Engineer: A phenylalanine sits just past a helix in our target, a TfoX/Sxy family protein from Gammaproteobacteria. How does the starting antibody Fv meet it?

Target: MKLRDMKGLGPKTEQQLMAIGIQSPEDLKRIGAVPVFLQLQRTRGTAVSLNFLYALVGAIENKSWQEIAKTEKSRLIQELEGYKEFANHNQDGDSHFTW

Starting Fv: VH: QVQLQQSGADLVRPGASVKLSCTASGFDSTKYYMHWVKQRPEQGLEWIGRIHPSKGITKYAPKFQDKATLTADTSSNTAYLQLSSLTSEDTAVYYCGRLGRIDSWGQGTTLTVSS VL: DIVMTQSQKLMSTSVGDRVSITCKASQIILTYLAWYQQKPGQSPKPLIYLATTRYTGVPDRFTGSGSGTDFTLTINNVQSDDLADYFCLQYNQLPWTFGAGTKLELK

This is the structural model for those sequences.
Amino acid sequence: MKLRDMKGLGPKTEQQLMAIGIQSPEDLKRIGAVPVFLQLQRTRGTAVSLNFLYALVGAIENKSWQEIAKTEKSRLIQELEGYKEFANHNQDGDSHFTW
Amino acid sequence: QVQLQQSGADLVRPGASVKLSCTASGFDSTKYYMHWVKQRPEQGLEWIGRIHPSKGITKYAPKFQDKATLTADTSSNTAYLQLSSLTSEDTAVYYCGRLGRIDSWGQGTTLTVSS
Amino acid sequence: DIVMTQSQKLMSTSVGDRVSITCKASQIILTYLAWYQQKPGQSPKPLIYLATTRYTGVPDRFTGSGSGTDFTLTINNVQSDDLADYFCLQYNQLPWTFGAGTKLELK
């Protein structure tokens, strides 16, 4: 099974994931969507849409990104806060959790 | 000027509970997770957990889930680590700190559990 | 739990040397790796986060490298002030876990 075969992912996303060292669906699931999303955001050098995070979660859970956005947004925001404490300064103007 | 001042060394008996404190000054402690870390000479550093002081949200390492309770009092800028059912394995130095891009640690509290 | 292995428990060196301290993760952690320095009787001090980024105030003779599972902290031109314990920390996933440490001492 390839990364591009996961729900909501395609060849471009697969290429981006492989560029940061994620070679399989098992790697993506083990590492987790949030740390992967943050690594991709850092690699791109600009903000990446939360819809992309929802798509990564959806790929792992075999659900649409729209369903993830409706049901899991609050949990994912809390998880993002935990990881953004170590975010690269070039990608995170407010690295603390004051929203 | 930033400081995390931890409570003093403590000597307690097995089976007791203890509540260690960590008081922040020089920054708004409600804006940052407060982490707790245990250090023993032979076992190194162990992450206990973290608390969001204003929201009260906690996360714990599984091995500390039934041992540690993290709380915070925003009016006094103080975070607490409560340890229950103490054993000799709880003898350690305990640190509070911000971990991340803003990184600052308290001076540590030595806890000794002895009969 | 992700196990962080620092295979070198003790390293002997001389002032002016170049030393490399290694840290291996039991699974891929991308670049979610930090390095800390600790001297006797003191709290840990941060050196590196995101595998390669120095904290403010850390001398450029400290460099971090690696990604995935294999990471290295390199100290160029070792100074006597650099004699300490060095720990890696993974923060890819909870619980966050530290390596057991590498003590750097003078020959």

Analyst: Light Y49, Y91 and W96 surround that residue, target F86. CDR-L1 lies against target I31 through Q39, while the heavy chain faces target Q78 through E85. Every structure, gain, loss and tie here is computed, not measured. Numbering is sequential along each chain, and residues not marked heavy or light are the target's.

Engineer: Is the heavy K55Y mutant a stronger or weaker binder than the start?

Analyst: Stronger, by prediction, so it becomes the current lead. This CDR-H2 position trades a salt bridge with E81 for a glancing contact. The benefit may be indirect, since heavy R101 gains a salt bridge with D94.

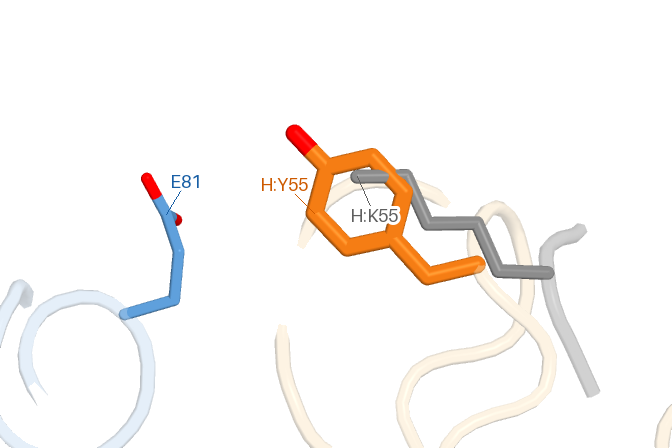
Heavy K55Y beside E81, with the old side chain gray, the new orange and target residues blue. Throughout, dashed lines are the polar contacts of just the one model drawn; the text follows the consensus of the predictions, so the two can differ.

Engineer: If the current lead acquires heavy L99F, which way does binding move?

Analyst: Probably nowhere; the prediction is flat, so leucine stays. Both side chains rest against F86 from CDR-H3, and the ring finds no new partner.

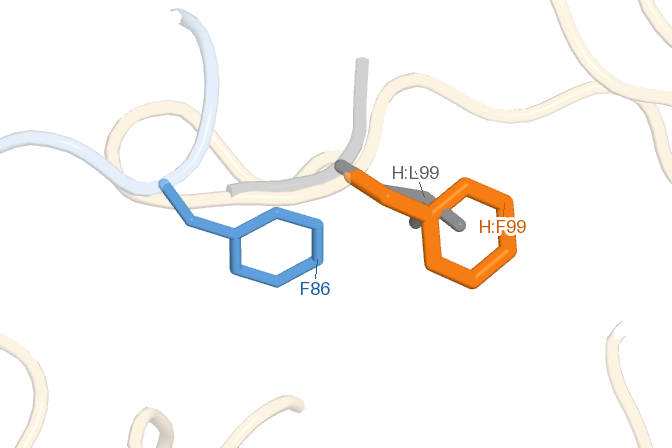
Heavy L99F beside target F86.

Engineer: Would it bind better or worse after heavy R101S + light Y32T?

Analyst: Far worse, as modelled. Heavy S101 loses arginine's salt bridge with D94 and backbone bond with E85. Light T32 still touches Y83 but loses tyrosine's hydrogen bonds to R42 and the P35 and Q39 backbone. The pose shifts, and either mutation could be responsible.

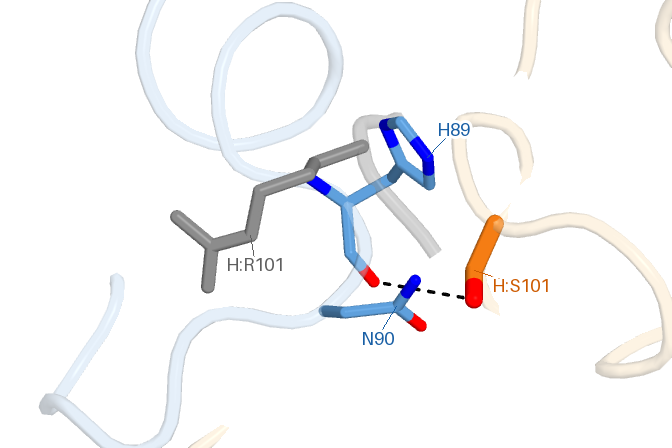
Heavy R101S near target H89 and N90, with the old binder laid onto the new pose.

Engineer: What's the effect of light L30W?

Analyst: Negative, and the predicted loss is large. Leucine in CDR-L1 nestles against I31 and Q39, whereas the mutant has no reliable placement. Tryptophan may be too bulky there.

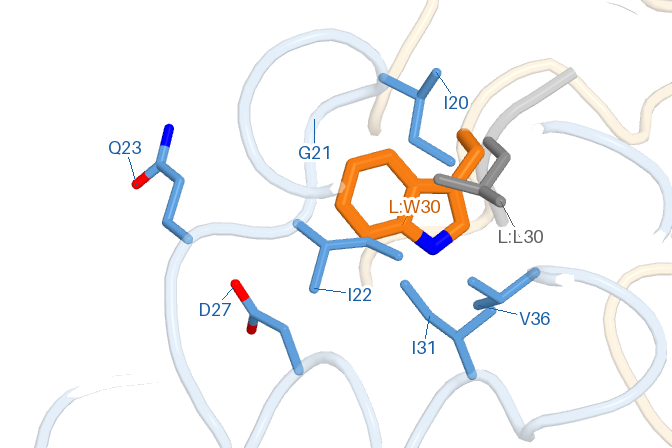
Light L30W overlaid on the earlier pose, near target I22, I31 and V36.

Engineer: Is heavy R101L + light Q27E + light L30G favourable?

Analyst: No, it is predicted to be very unfavourable, with no dependable pose. It removes the charge pairing with D94 and the leucine covering I31, and alters the residue against R30. Their shares cannot be separated.

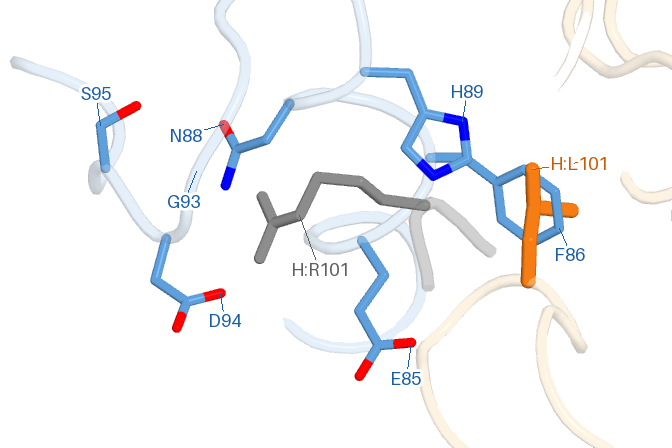
Heavy R101L overlaid on the earlier pose, near target E85, H89 and D94.

Engineer: Is the light L50R+T53I+Y91F mutant stronger or weaker?

Analyst: Weaker, by prediction. Light L50 lies against R42, and arginine there brings like charges together, although it bonds to Q39. Light Y32 also loses hold of R42. Light I53 only grazes the target and light F91 keeps F86, so repulsion is a plausible but unisolated cause.

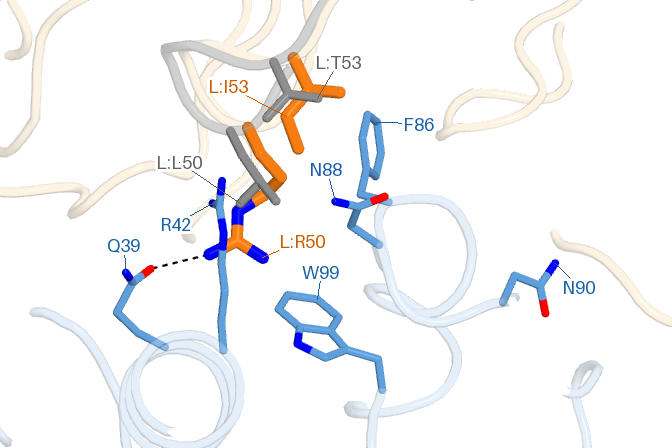
Light L50R+T53I near target Q39, R42 and N88.

Engineer: Which way would light L30F+Y91I move binding?

Analyst: Sharply downward, the prediction says. A ring replaces the leucine against I31, another ring disappears from beside F86, and no trustworthy pose emerges. Either shape change might spoil the fit.

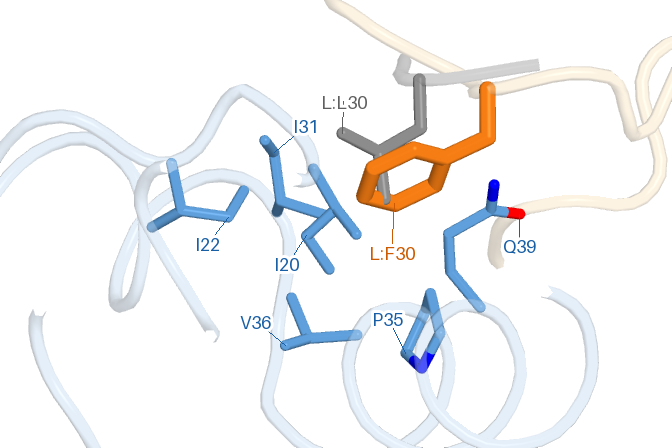
Light L30F near target I31, V36 and Q39.

Engineer: Better or worse after heavy Y33R + heavy H52R + light N92V?

Analyst: Better, as computed, and all three join the current lead. Heavy R33 meets E85 instead of Q78, E81 and G82, while heavy R52 skims E81. Light V92 gives up a hydrogen bond to the I31 backbone and settles on P35. Positive charge may suit the acidic helix, and valine the nonpolar proline, but none earns separate credit.

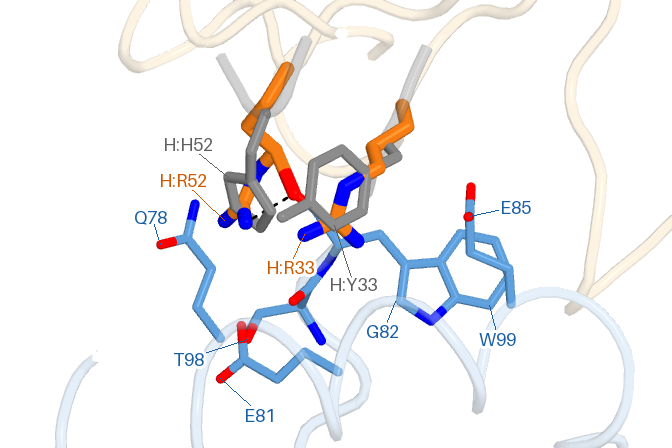
Heavy Y33R+H52R near target Q78, E81, G82 and E85.

Engineer: What does heavy R50V do?

Analyst: Nothing, by prediction, so it is not kept. Arginine only brushes G82 and E85, and valine makes no lasting contact, so little seems at stake.

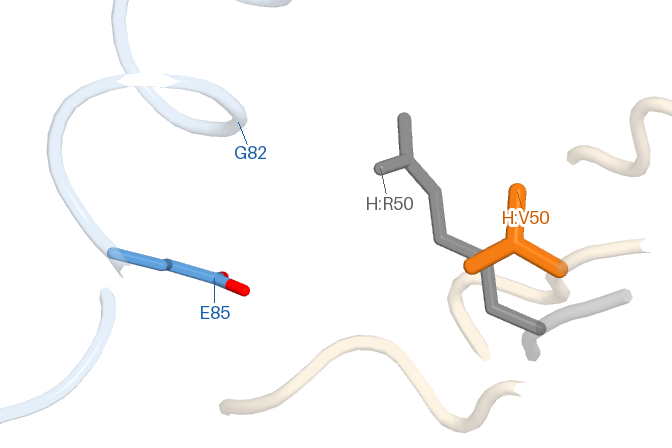
Heavy R50V near target G82 and E85.

Engineer: Is light L30Q a favourable change?

Analyst: No, the expected loss is large. Leucine now sits among I22, I31, V36 and Q39, a mostly hydrophobic patch. Glutamine is similar in size but polar, and its mutant cannot be placed reliably, suggesting that greasiness matters as well as shape.

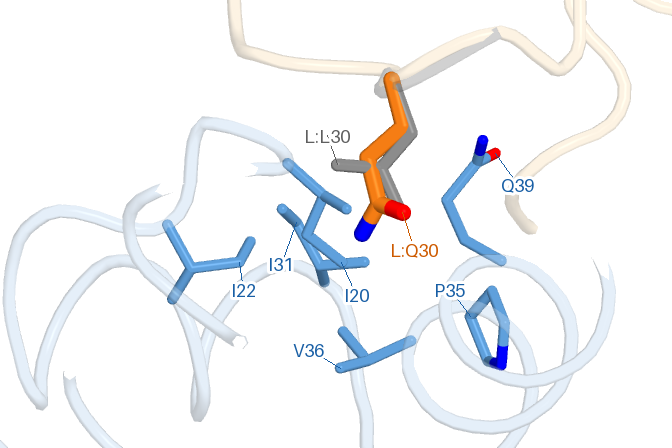
Light L30Q overlaid on the earlier pose, near target I22, I31, V36 and Q39.

Engineer: Is the heavy K31P mutant stronger or weaker?

Analyst: Neither; it is modelled on par with the current lead, which stands. Neither residue at this CDR-H1 position holds a steady target contact.

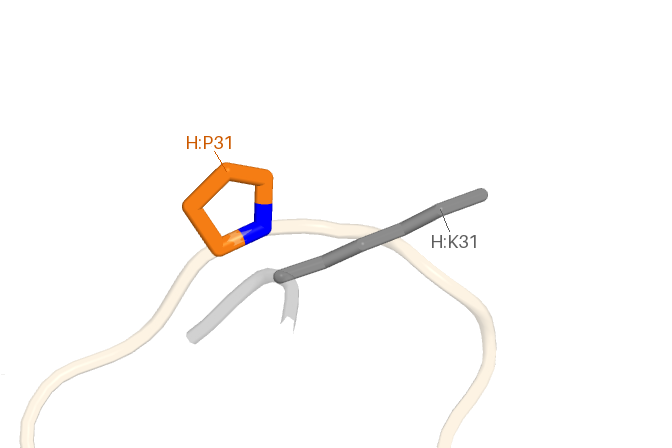
Heavy K31P, with no target residue close enough to draw.

Engineer: Suppose the current lead takes light Y32T alone. Where does binding go?

Analyst: Far downward, in the prediction, with an uncertain pose. Tyrosine lies against P35, R42 and Y83 and hydrogen-bonds to R42 and the P35 backbone. Threonine is probably too short to span them. This mutation is therefore damaging even without heavy R101S.

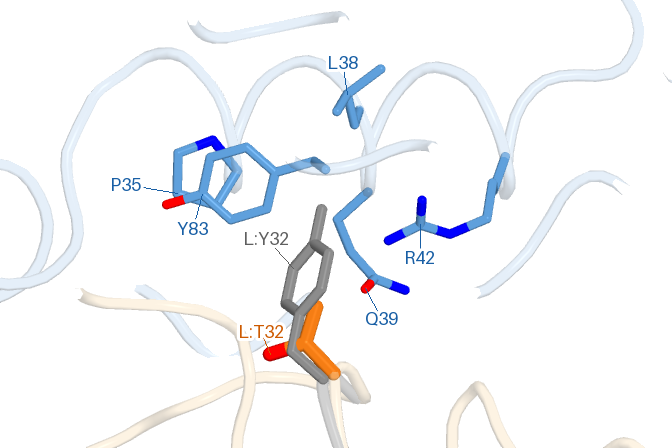
Light Y32T overlaid on the earlier pose, near target P35, R42 and Y83.

Engineer: Would light Y32R bind better or worse?

Analyst: Much worse, as modelled. Arginine only skims P35, L38 and Y83, and CDR-L3 loses hydrogen bonds to Y83 and R30. New bonds elsewhere in CDR-L1 do not compensate. Length apparently cannot replace the phenol ring.

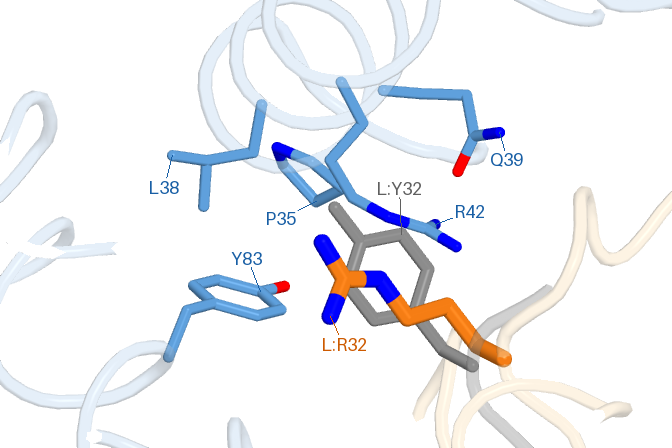
Light Y32R near target P35, L38, R42 and Y83.

Engineer: What's the effect of light I28Y+Y32L+V92W?

Analyst: Strongly negative, by prediction. The antibody adopts a different pose: light Y28 leaves I31, light L32 moves to G82 and Y83, and light W92 lands on R75, Q78 and E79. These contacts seem a poor exchange for the grip around P35.

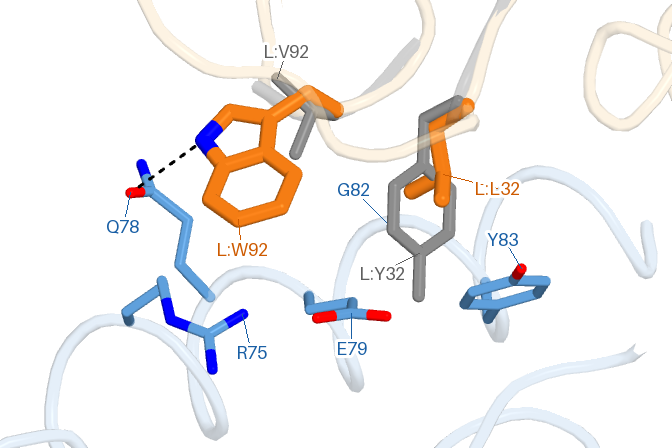
Light Y32L+V92W near target R75, Q78 and Y83, with the old binder laid onto the new pose.

Engineer: Is light T31I favourable?

Analyst: No, it is computed to be unfavourable. Isoleucine still touches Q39 but lacks the hydroxyl to bond with it. Neighbouring light Y32 also loses R42 and Y83, which may add to the cost.

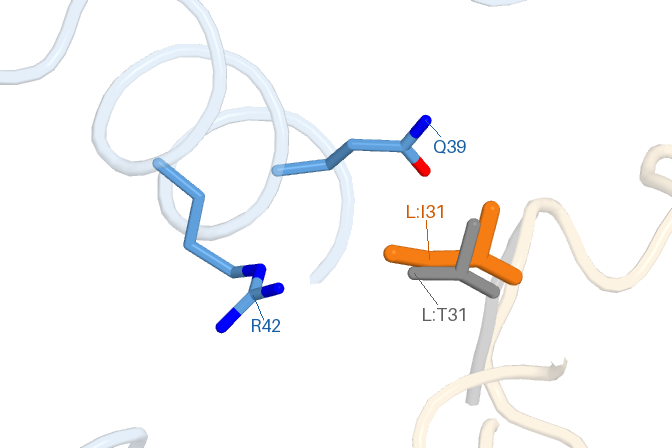
Light T31I near target Q39 and R42.

Engineer: Is the light Y32V+Y55N+T56N mutant stronger or weaker?

Analyst: Far weaker in the prediction, and without a credible pose. Light Y55 and T56 have little contact to lose, so the earlier single mutants point to light Y32 as the likeliest cause.

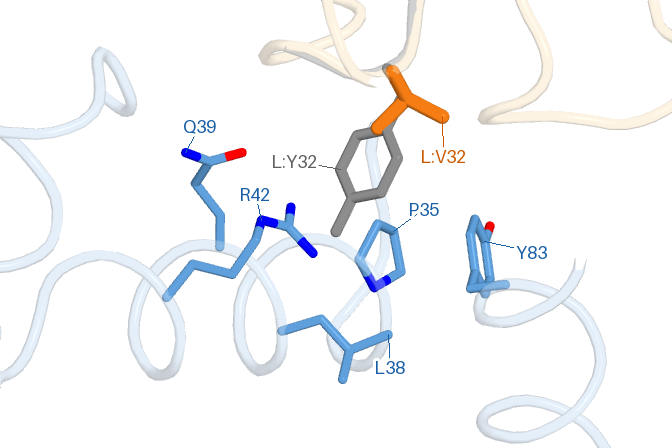
Light Y32V overlaid on the earlier pose, near target P35, R42 and Y83.

Engineer: Which direction would binding move with light Y55W?

Analyst: Upward, as modelled, giving a new current lead. Tyrosine in CDR-L2 hardly reaches F86, while tryptophan presses against F86 and H89. The broader ring seems to outweigh a lost backbone bond between heavy R101 and E85.

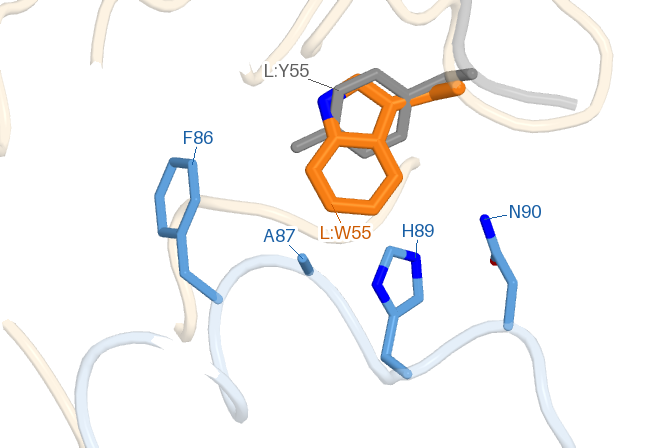
Light Y55W near target F86 and H89.

Engineer: Better or worse after heavy R33Y + light W96Y?

Analyst: Better, by prediction, and both are kept. The restored heavy Y33 gives up a salt bridge with E85 but retains E81, G82 and a bond to the Q78 backbone. Light Y96 stays on F86. Heavy Y55 gains packing against E81 and heavy L99 against F86, so the overall fit may improve, though neither mutation is isolated.

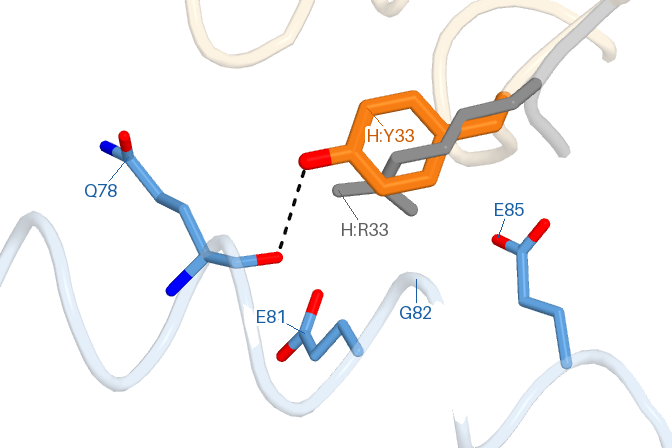
Heavy R33Y near target Q78, E81, G82 and E85.

Engineer: Which design comes out best overall?

Analyst: That one, predicted to bind far better than the start, with a confidently modelled interface. It carries heavy H52R+K55Y and light Y55W+N92V+W96Y.

Final Fv: VH: QVQLQQSGADLVRPGASVKLSCTASGFDSTKYYMHWVKQRPEQGLEWIGRIRPSYGITKYAPKFQDKATLTADTSSNTAYLQLSSLTSEDTAVYYCGRLGRIDSWGQGTTLTVSS VL: DIVMTQSQKLMSTSVGDRVSITCKASQIILTYLAWYQQKPGQSPKPLIYLATTRWTGVPDRFTGSGSGTDFTLTINNVQSDDLADYFCLQYVQLPYTFGAGTKLELK

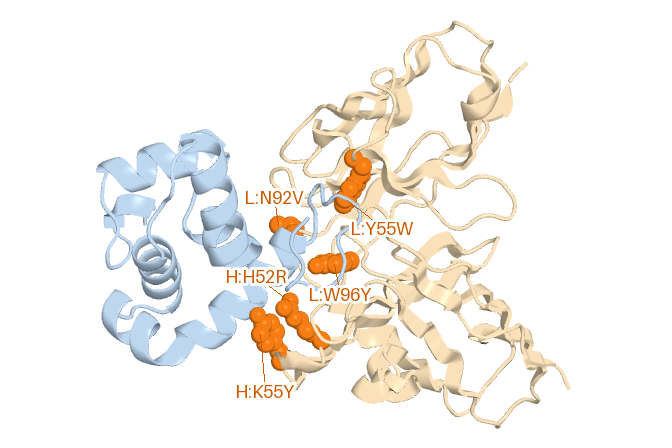
The final complex, with the target pale blue, the binder pale orange and side chains that differ from the start as orange spheres.

Engineer: So what does this target want from a binder?

Analyst: The predictions favor a precisely fitted CDR-L1: leucine at light 30 on the I31 and V36 patch, threonine at light 31 bonding to Q39, and tyrosine at light 32 spanning P35, R42 and Y83. Around F86 they favor aromatic and aliphatic side chains, here light Y49, L89, Y91 and Y96 with heavy L99. Tryptophan suits light 55, which ends up against N88. Along Q78 to G82, the best design uses tyrosines at heavy 33 and 55, with heavy R52 pairing with E81.

They disfavor aromatic or polar replacements at light 30, losing the hydroxyl at light 31, every replacement tried at light 32, and probably positive charge beside R42. A salt bridge alone is no reason to keep a residue: removing one at heavy 55, and again at heavy 33, accompanies better predicted binding.